The target is a PAS domain-containing protein from Methanosarcina siciliae, with this sequence: MVDYTQLFNNDYAVMLLIDPESLYIINANNAASNYYGWSCEELRQKKISQIDILSEIKMKAKLSEAKKGIKHHFTFKHQLRNHEIHDVEICAIPINTEEKTLLCFIVRDITETKKVEEESLLIDEYAEKDLVCI

The starting design is a 64-residue minibinder: SDIEEIEEMIPILRQMLRTLREQEPKADPEFAPILRKIIKLAEKALRKLEREKREAERRRRRRQ

The predicted pose of the binder on its target:
């Protein structure tokens, strides 16, 4: 079979294939299953709006921008199976087929990065208040 | 295996590569390596499909 399966089913990057009209997850790789906590089969039964905390209307609007090629980079909040809410960074790649345009999401968890960034801003704020350290 | 499947997938991979190559330089330093890895995987898949297309075309010519 074609090596396309290895592109999607790599273990390195969390990847989802999404129908921007129905919001259903059409496919999910093993990395996505491990990250979200649901099997690939379970993920294919879900809408991305059931994982993201945005309403369906707001989600469709953002995915429309990606479908049109206007914007490819997004930050969302995703709820995992264990109910934890994580910040995620997404590169959304439109895939044009004869029947419709789908979106391939490449997902990076940025929860720890944002936590470190927030702590750094607090430290910088103290420095800006002219704390004198000898 | 089907030549139709190969011919459908090649344009899809080329479009993905164009978008990925456009977005990779714009990505944050920690995201860019992820995109570069996906680019390499897509390039490998495309080379394999193009090779399979040539083989399928040779089989078709021999039967004519």
């Amino acid at each position: 079979m074609v090596d396309y399966t290895q592109l999607f089913n790599n273990d390195y990057a969390v990847m989802l294939l999404i129908d921007p009209e129905s919001l259903y997850i059409i496919n999910a790789n093993n990395a996505a299953s491990n990250y979200y906590g649901w099997s690939c089969e379970e993920l294919r039964q879900k809408k991305i709006s059931q994982i993201d905390i945005l309403s369906e209307i707001k989600m469709k609007a953002k995915l429309s921008e990606a479908k049109k090629g206007i914007k490819h980079h997004f930050t969302f909040k995703h709820q995992l199976r264990n109910h934890e809410i994580h910040d995620v960074e997404i590169c959304a790649i439109p895939i044009n087929t004869e029947e419709k345009t789908l979106l391939c999401f490449i997902v990076r968890d940025i929860t720890e990065t944002k936590k470190v960034e927030e702590e750094s801003l607090l430290i910088d704020e103290y420095a800006e208040k002219d704390l004198v350290c000898i | 295996s089907d030549i139709e499947e190969i011919e459908e997938m090649i344009p899809i991979l080329r479009q993905m590569l164009r978008t990925l190559r456009e977005q990779e330089p714009k990505a944050d330093p920690e995201f860019a390596p992820i995109l570069r890895k996906i680019i390499k995987l897509a390039e490998k898949a495309l080379r394999k499909l193009e090779r399979e297309k040539r083989e399928a075309e040779r089989r078709r010519r021999r039967r004519q």

The target's site centers on strands bearing nonpolar M15, C91, I93, I95 and I106, alongside H73 and the charged E89 and R108. A helix contributes L7, and loops add Y12, A13 and H72. The binder offers two helices joined by a loop. Each variant is made from the best design so far, the incumbent. All structures and binding changes are computed by a model rather than measured.

The first edit is L35Q, in the binder's second helix. Against the target, this variant is predicted to perform worse than the starting design. Neither can be placed reliably on the target, so contacts cannot explain the result, although glutamine is generally harder to bury than leucine. The starting design remains the incumbent.

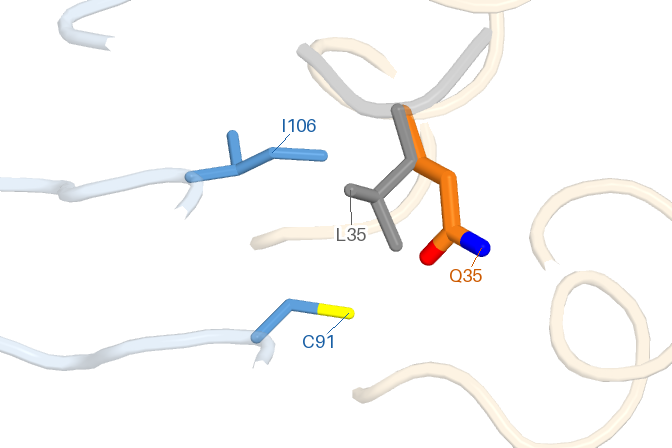
L35Q is shown with target C91 and I106, with the old side chain gray, the new one orange and the target's residues blue. In every panel, a dashed line is a polar contact in that particular model; the text goes by what most predictions agree on, which may be fewer bonds.

In silico, the affinity of E8D/L13I/K44G is on par with the incumbent's. The edits shorten an acid and reshape a nonpolar side chain in the first helix, and remove a lysine side chain from the second. The binder's placement stays uncertain, and the edits are dropped.

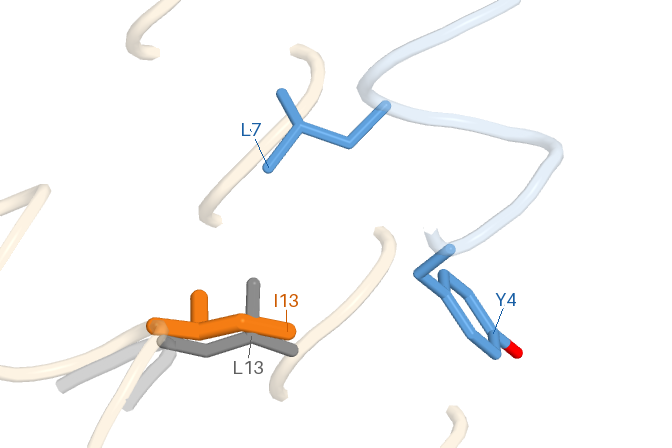
L13I is shown with target Y4 and L7.

With E30G/F31L/I38L, predicted affinity for the target increases. A defined complex now emerges. In the binder's loop, G30 forms a backbone hydrogen bond to target R108. In its second helix, L31 rests against target E89 and R108, while L38 meets the nonpolar patch of A13, M15 and I106. The leucines may fit better and glycine may ease the turn, but no edit can be credited separately. This variant becomes the incumbent.

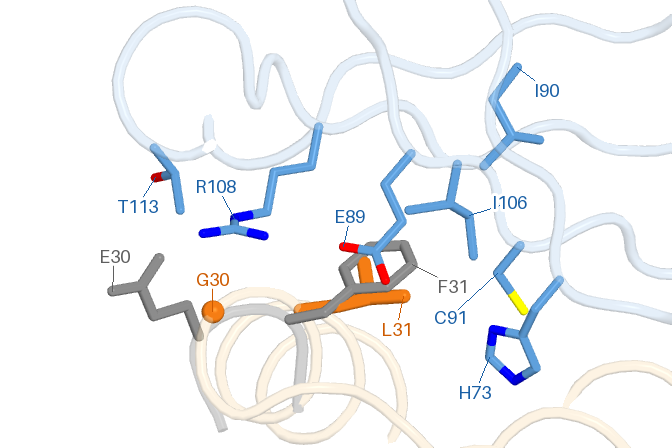
F31L and E30G are shown with target residues including H73, E89, C91 and R108.

The binder bearing G30V/K37E/A45D is expected to engage the target about as tightly as the incumbent does. V30 trades the loop's hydrogen bond for packing against target R108. In the second helix, position 37 keeps touching target Y12 despite the charge reversal, and position 45 leaves target D3 for T5 and Q6, hydrogen bonding to the backbone of Q6 and L7. Elsewhere, binder M16 gains target C104, while L31 and L35 lose target E89 and C91, respectively. Gains and losses may cancel, and the incumbent stays.

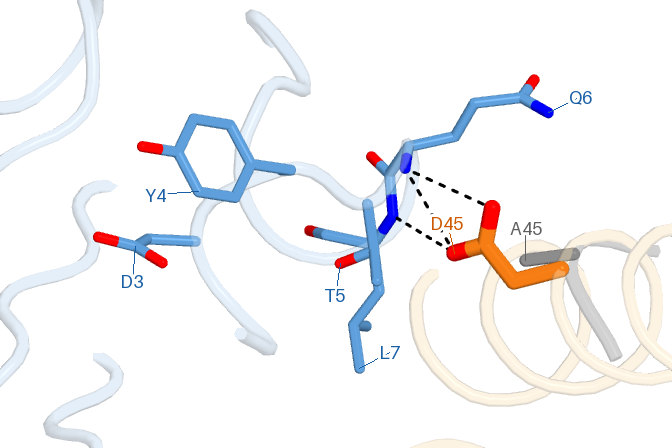
A45D is shown with target D3 through L7.

Against the target, the Q23M variant performs worse in the model than the incumbent. Q23, in the binder's first helix, lies against target H72, H73 and C91 and hydrogen bonds to H73. Methionine has similar reach but no amide, and the binder's position becomes uncertain. The missing hydrogen bond is a plausible cause.

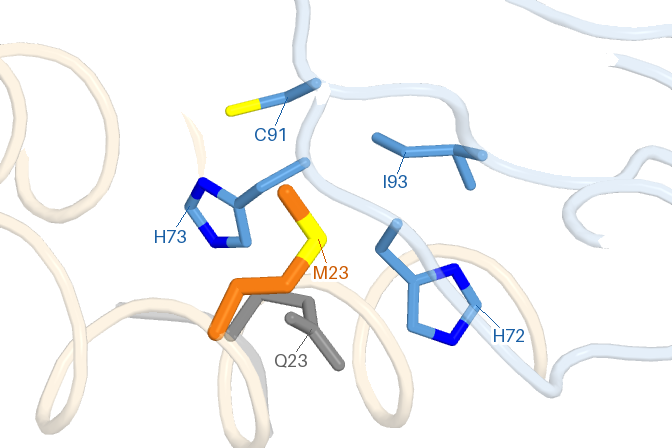
Q23M is shown with target H72, H73, C91 and I93.

In silico, the A27G variant's affinity declines relative to the incumbent. Loop residue A27 only grazes target H73, yet without its methyl group the model finds no dependable complex. So light a contact explains little, and glycine may instead make this part of the loop too flexible.

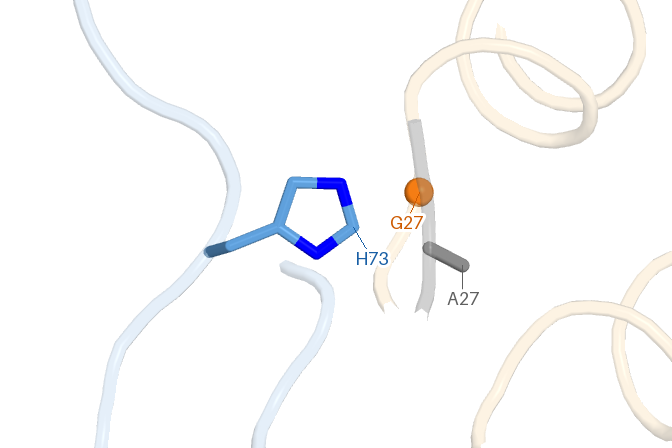
A27G is shown with target H73.

The I34W variant's predicted affinity decreases sharply. In the incumbent's second helix, I34 sits against target Y12 and R108, whereas the variant has no settled placement. Tryptophan can pair well with both tyrosine and arginine, but only given room, and its double ring is probably too bulky here.

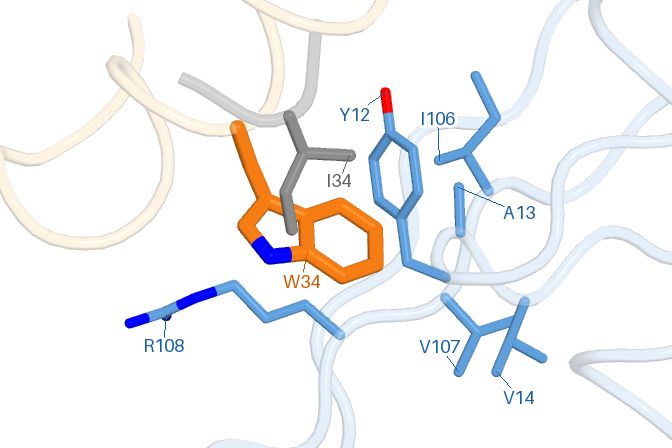
I34W is shown with target residues including Y12, A13, I106 and R108.

The binder bearing M9Y/A27S/L31N is predicted to engage the target less tightly than the incumbent does. Before the edits, first-helix M9 touches target V2 and Y4, A27 brushes H73, and L31 lies against E89 and R108. Afterward, the complex is poorly defined. Each edit adds a polar group to a nonpolar position, which could be costly to bury, but their effects cannot be separated.

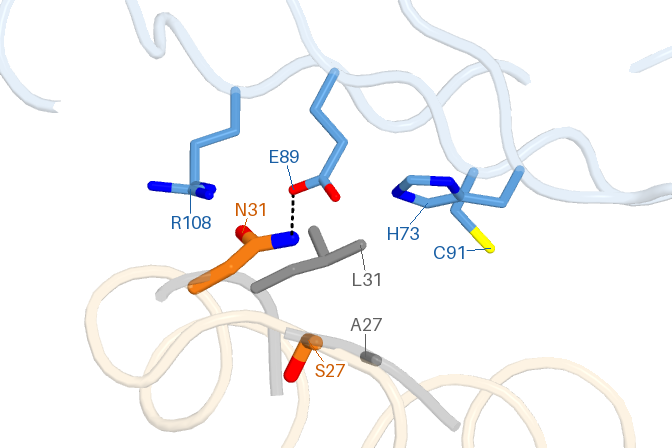
L31N and A27S are shown with target H73, E89, C91 and R108.

Against the target, M9Q/L13I/Q15A is computed to perform on par with the incumbent. Along the first helix, position 9 exchanges packing with target V2 and Y4 for glancing contact with Y4 and T5, and position 13 loses its faint touch on L7. Alanine gives up Q15's hydrogen bonds to the backbone of target P94 and N96, while binder I12 picks up target V2. The lost contacts appear dispensable or compensated. The edits are not kept.

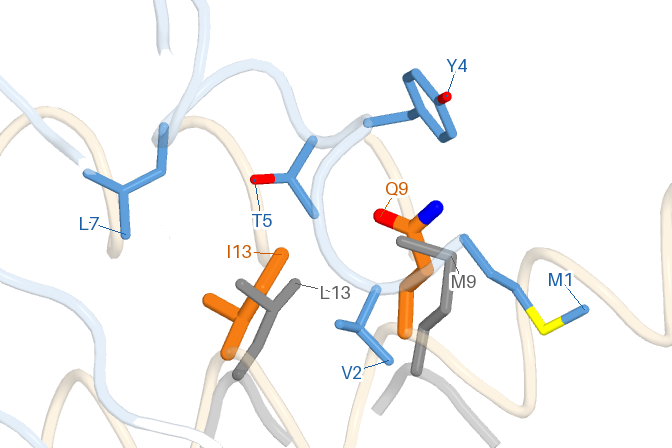
M9Q and L13I are shown with target M1, V2, Y4, T5 and L7.

In silico, the affinity of Q15R/I34Y/L49Y falls below the incumbent's. Larger side chains replace Q15 at target P94 and N96, I34 at Y12 and R108, and second-helix L49, which just reaches D3. No reliable arrangement remains. Crowding at position 34 would agree with the I34W result, though either accompanying edit could contribute.

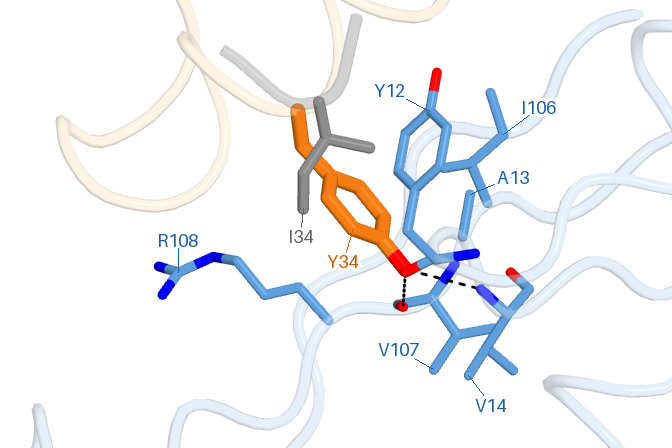
I34Y is shown with target residues including Y12, A13, I106 and R108.

With Q23T, modelled affinity decreases. The incumbent's contacts with target H72, H73 and C91 give way to an uncertain placement. Threonine is polar, but probably too short to reproduce glutamine's hydrogen bond to H73. Taken with Q23M, this suggests that the position needs both reach and a polar tip.

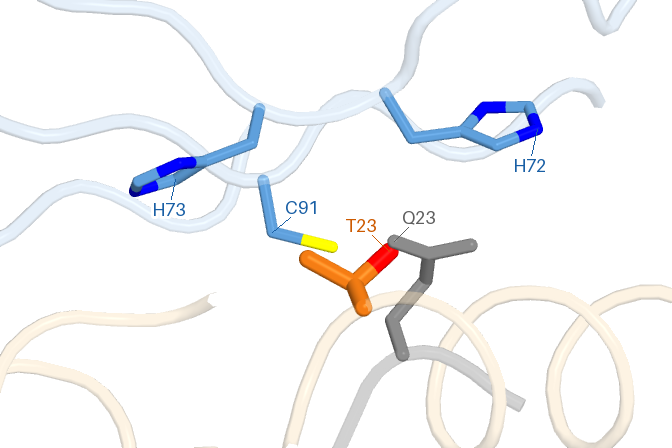
Q23T is shown with target H72, H73 and C91.

The binder bearing I12F/A27Y/E52Q is expected to hold the target less tightly than the incumbent does. Aromatic rings replace first-helix I12, which touches target I95, and the small A27 beside H73. E52Q removes a second-helix negative charge near target D3. The model no longer settles on a complex. Added bulk may outweigh any relief of repulsion, but no edit is tested alone.

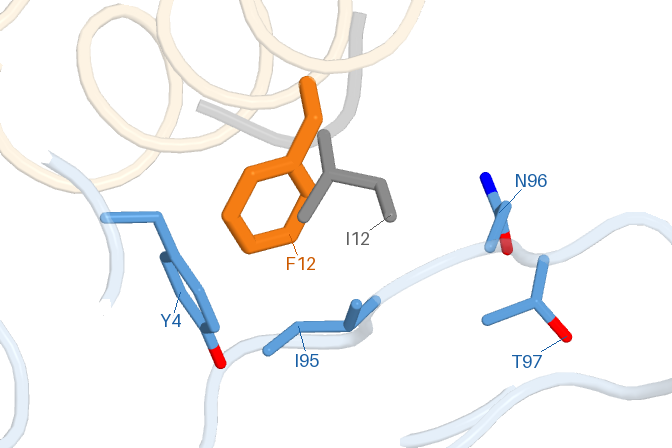
I12F is shown with target Y4, I95, N96 and T97.

Against the target, the L31R variant is predicted to do worse than the incumbent. L31 contacts both target E89 and R108, so an arginine that might pair with the acid would also approach a positive charge. The variant cannot be positioned with confidence. A compact nonpolar side chain seems to suit this spot, consistent with the earlier variant containing L31N.

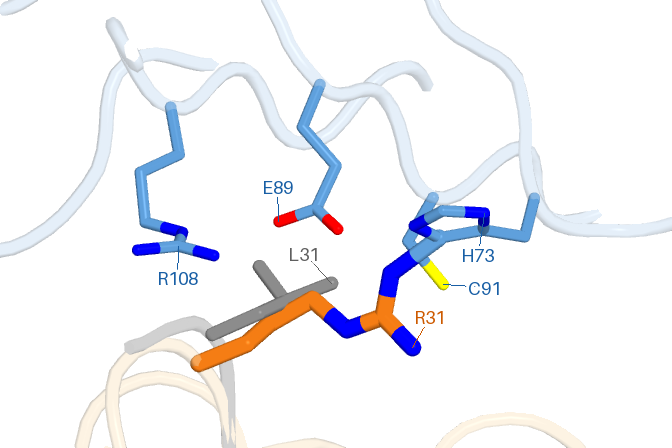
L31R is shown with target H73, E89, C91 and R108.

In silico, Q15R alone lowers affinity relative to the incumbent. Q15 hydrogen bonds to the backbone of target P94 and N96, and with arginine the whole interface becomes uncertain. Since a variant containing Q15A holds level, losing those bonds is unlikely to be the full explanation. Arginine's length or charge is the likelier problem.

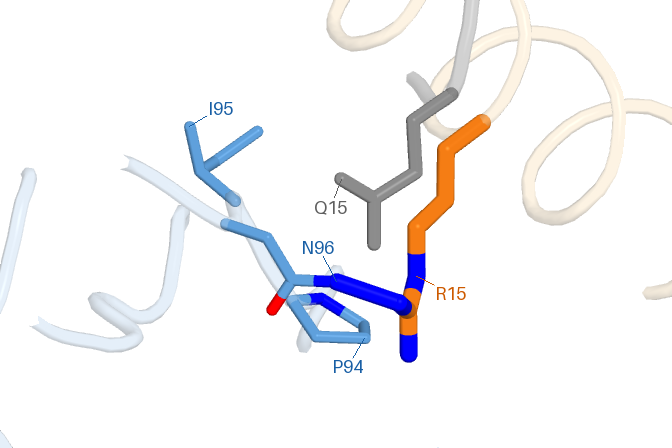
Q15R is shown with target P94, I95 and N96.

The D28S variant's predicted affinity increases greatly. In the binder's loop, D28 holds a negative charge close to the negative E89 of the target. Serine is small and neutral, and it hydrogen bonds to that same glutamate. Turning a repulsion into an attraction probably accounts for the gain. D28S joins E30G/F31L/I38L in the new incumbent.

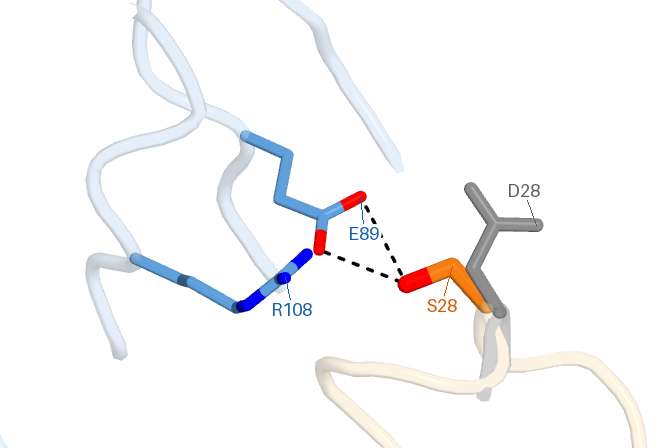
D28S is shown with target E89 and R108.

The binder bearing T19V is predicted to engage the target far less tightly than this incumbent does. The edit swaps a hydroxyl for a methyl in the first helix, keeping contact with target I93 and adding H72. Binder I12 gains target I95, and Q15 gains hydrogen bonds to the backbone of P94 and N96. However, binder M9 loses target M1, and Q23 loses its hydrogen bond to H73. That bond may matter more than the additions, although contacts do not clearly explain so large a drop. T19 is retained.

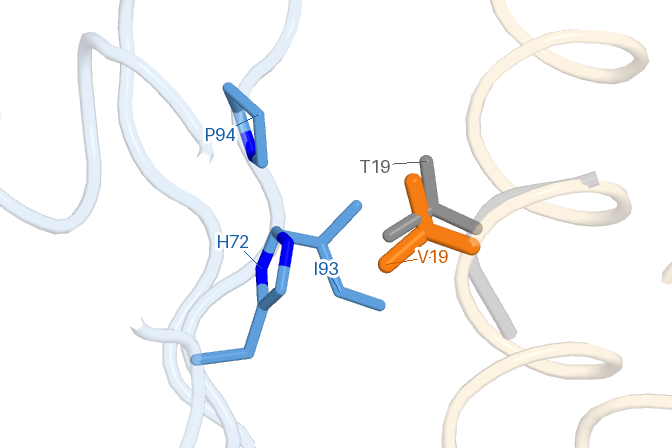
T19V is shown with target H72, I93 and P94.

Against the target, M9N/Q23V/A45V performs worse in the model than the incumbent. V23 still touches target H72, H73 and C91 but cannot hydrogen bond through its side chain. Position 9 leaves target M1 to skim D3 and Y4, and position 45, previously without a steady partner, grazes D3 and Q6. Among other shifts, binder L38 gains target Y12, while M16 and L41 lose target I93 and N10, respectively. The result fits the other Q23 edits, though the cause may be shared, and the incumbent stands.

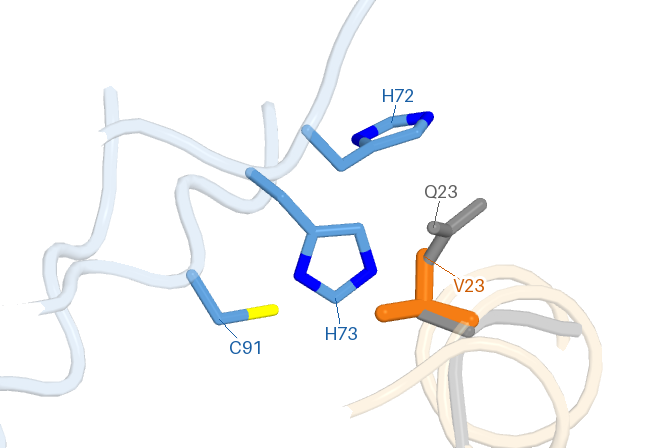
Q23V is shown with target H72, H73 and C91.

The best design overall carries D28S/E30G/F31L/I38L and is predicted to bind far better than the start, with a confidently modelled interface. Its sequence is: SDIEEIEEMIPILRQMLRTLREQEPKASPGLAPILRKLIKLAEKALRKLEREKREAERRRRRRQ

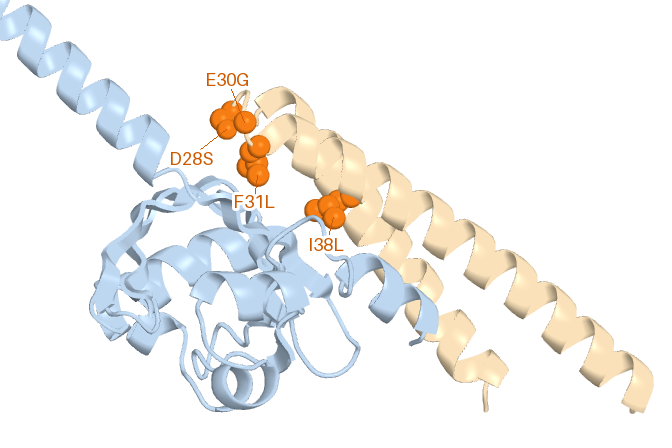
The whole final complex is shown with the target pale blue, the binder pale orange and the side chains that differ from the start as orange spheres.

For this target, the predictions favor a nonpolar center supplied by both binder helices. In the first, M16 covers target L7, I93 and I95, with T19 and L20 also meeting I93. In the second, L35 meets target C91 and I106, L38 meets L7, A13, M15 and I106, and L41 and A42 join in around L7. Medium-sized aliphatic side chains suit binder positions 31 and 34, against target E89 and R108.

Around that center, the predictions favor specific polar residues on the binder: glutamine at 23 to hydrogen bond with target H73, serine at 28 to do so with E89, and threonine over valine at 19. Positions 9, 13, 30, 37 and 45 appear more tolerant, at least in some combinations. The predictions argue against an acid at 28, large aromatic rings at 34, arginine at 15 or 31, glycine at 27, and added packing that costs Q23 its hydrogen bond.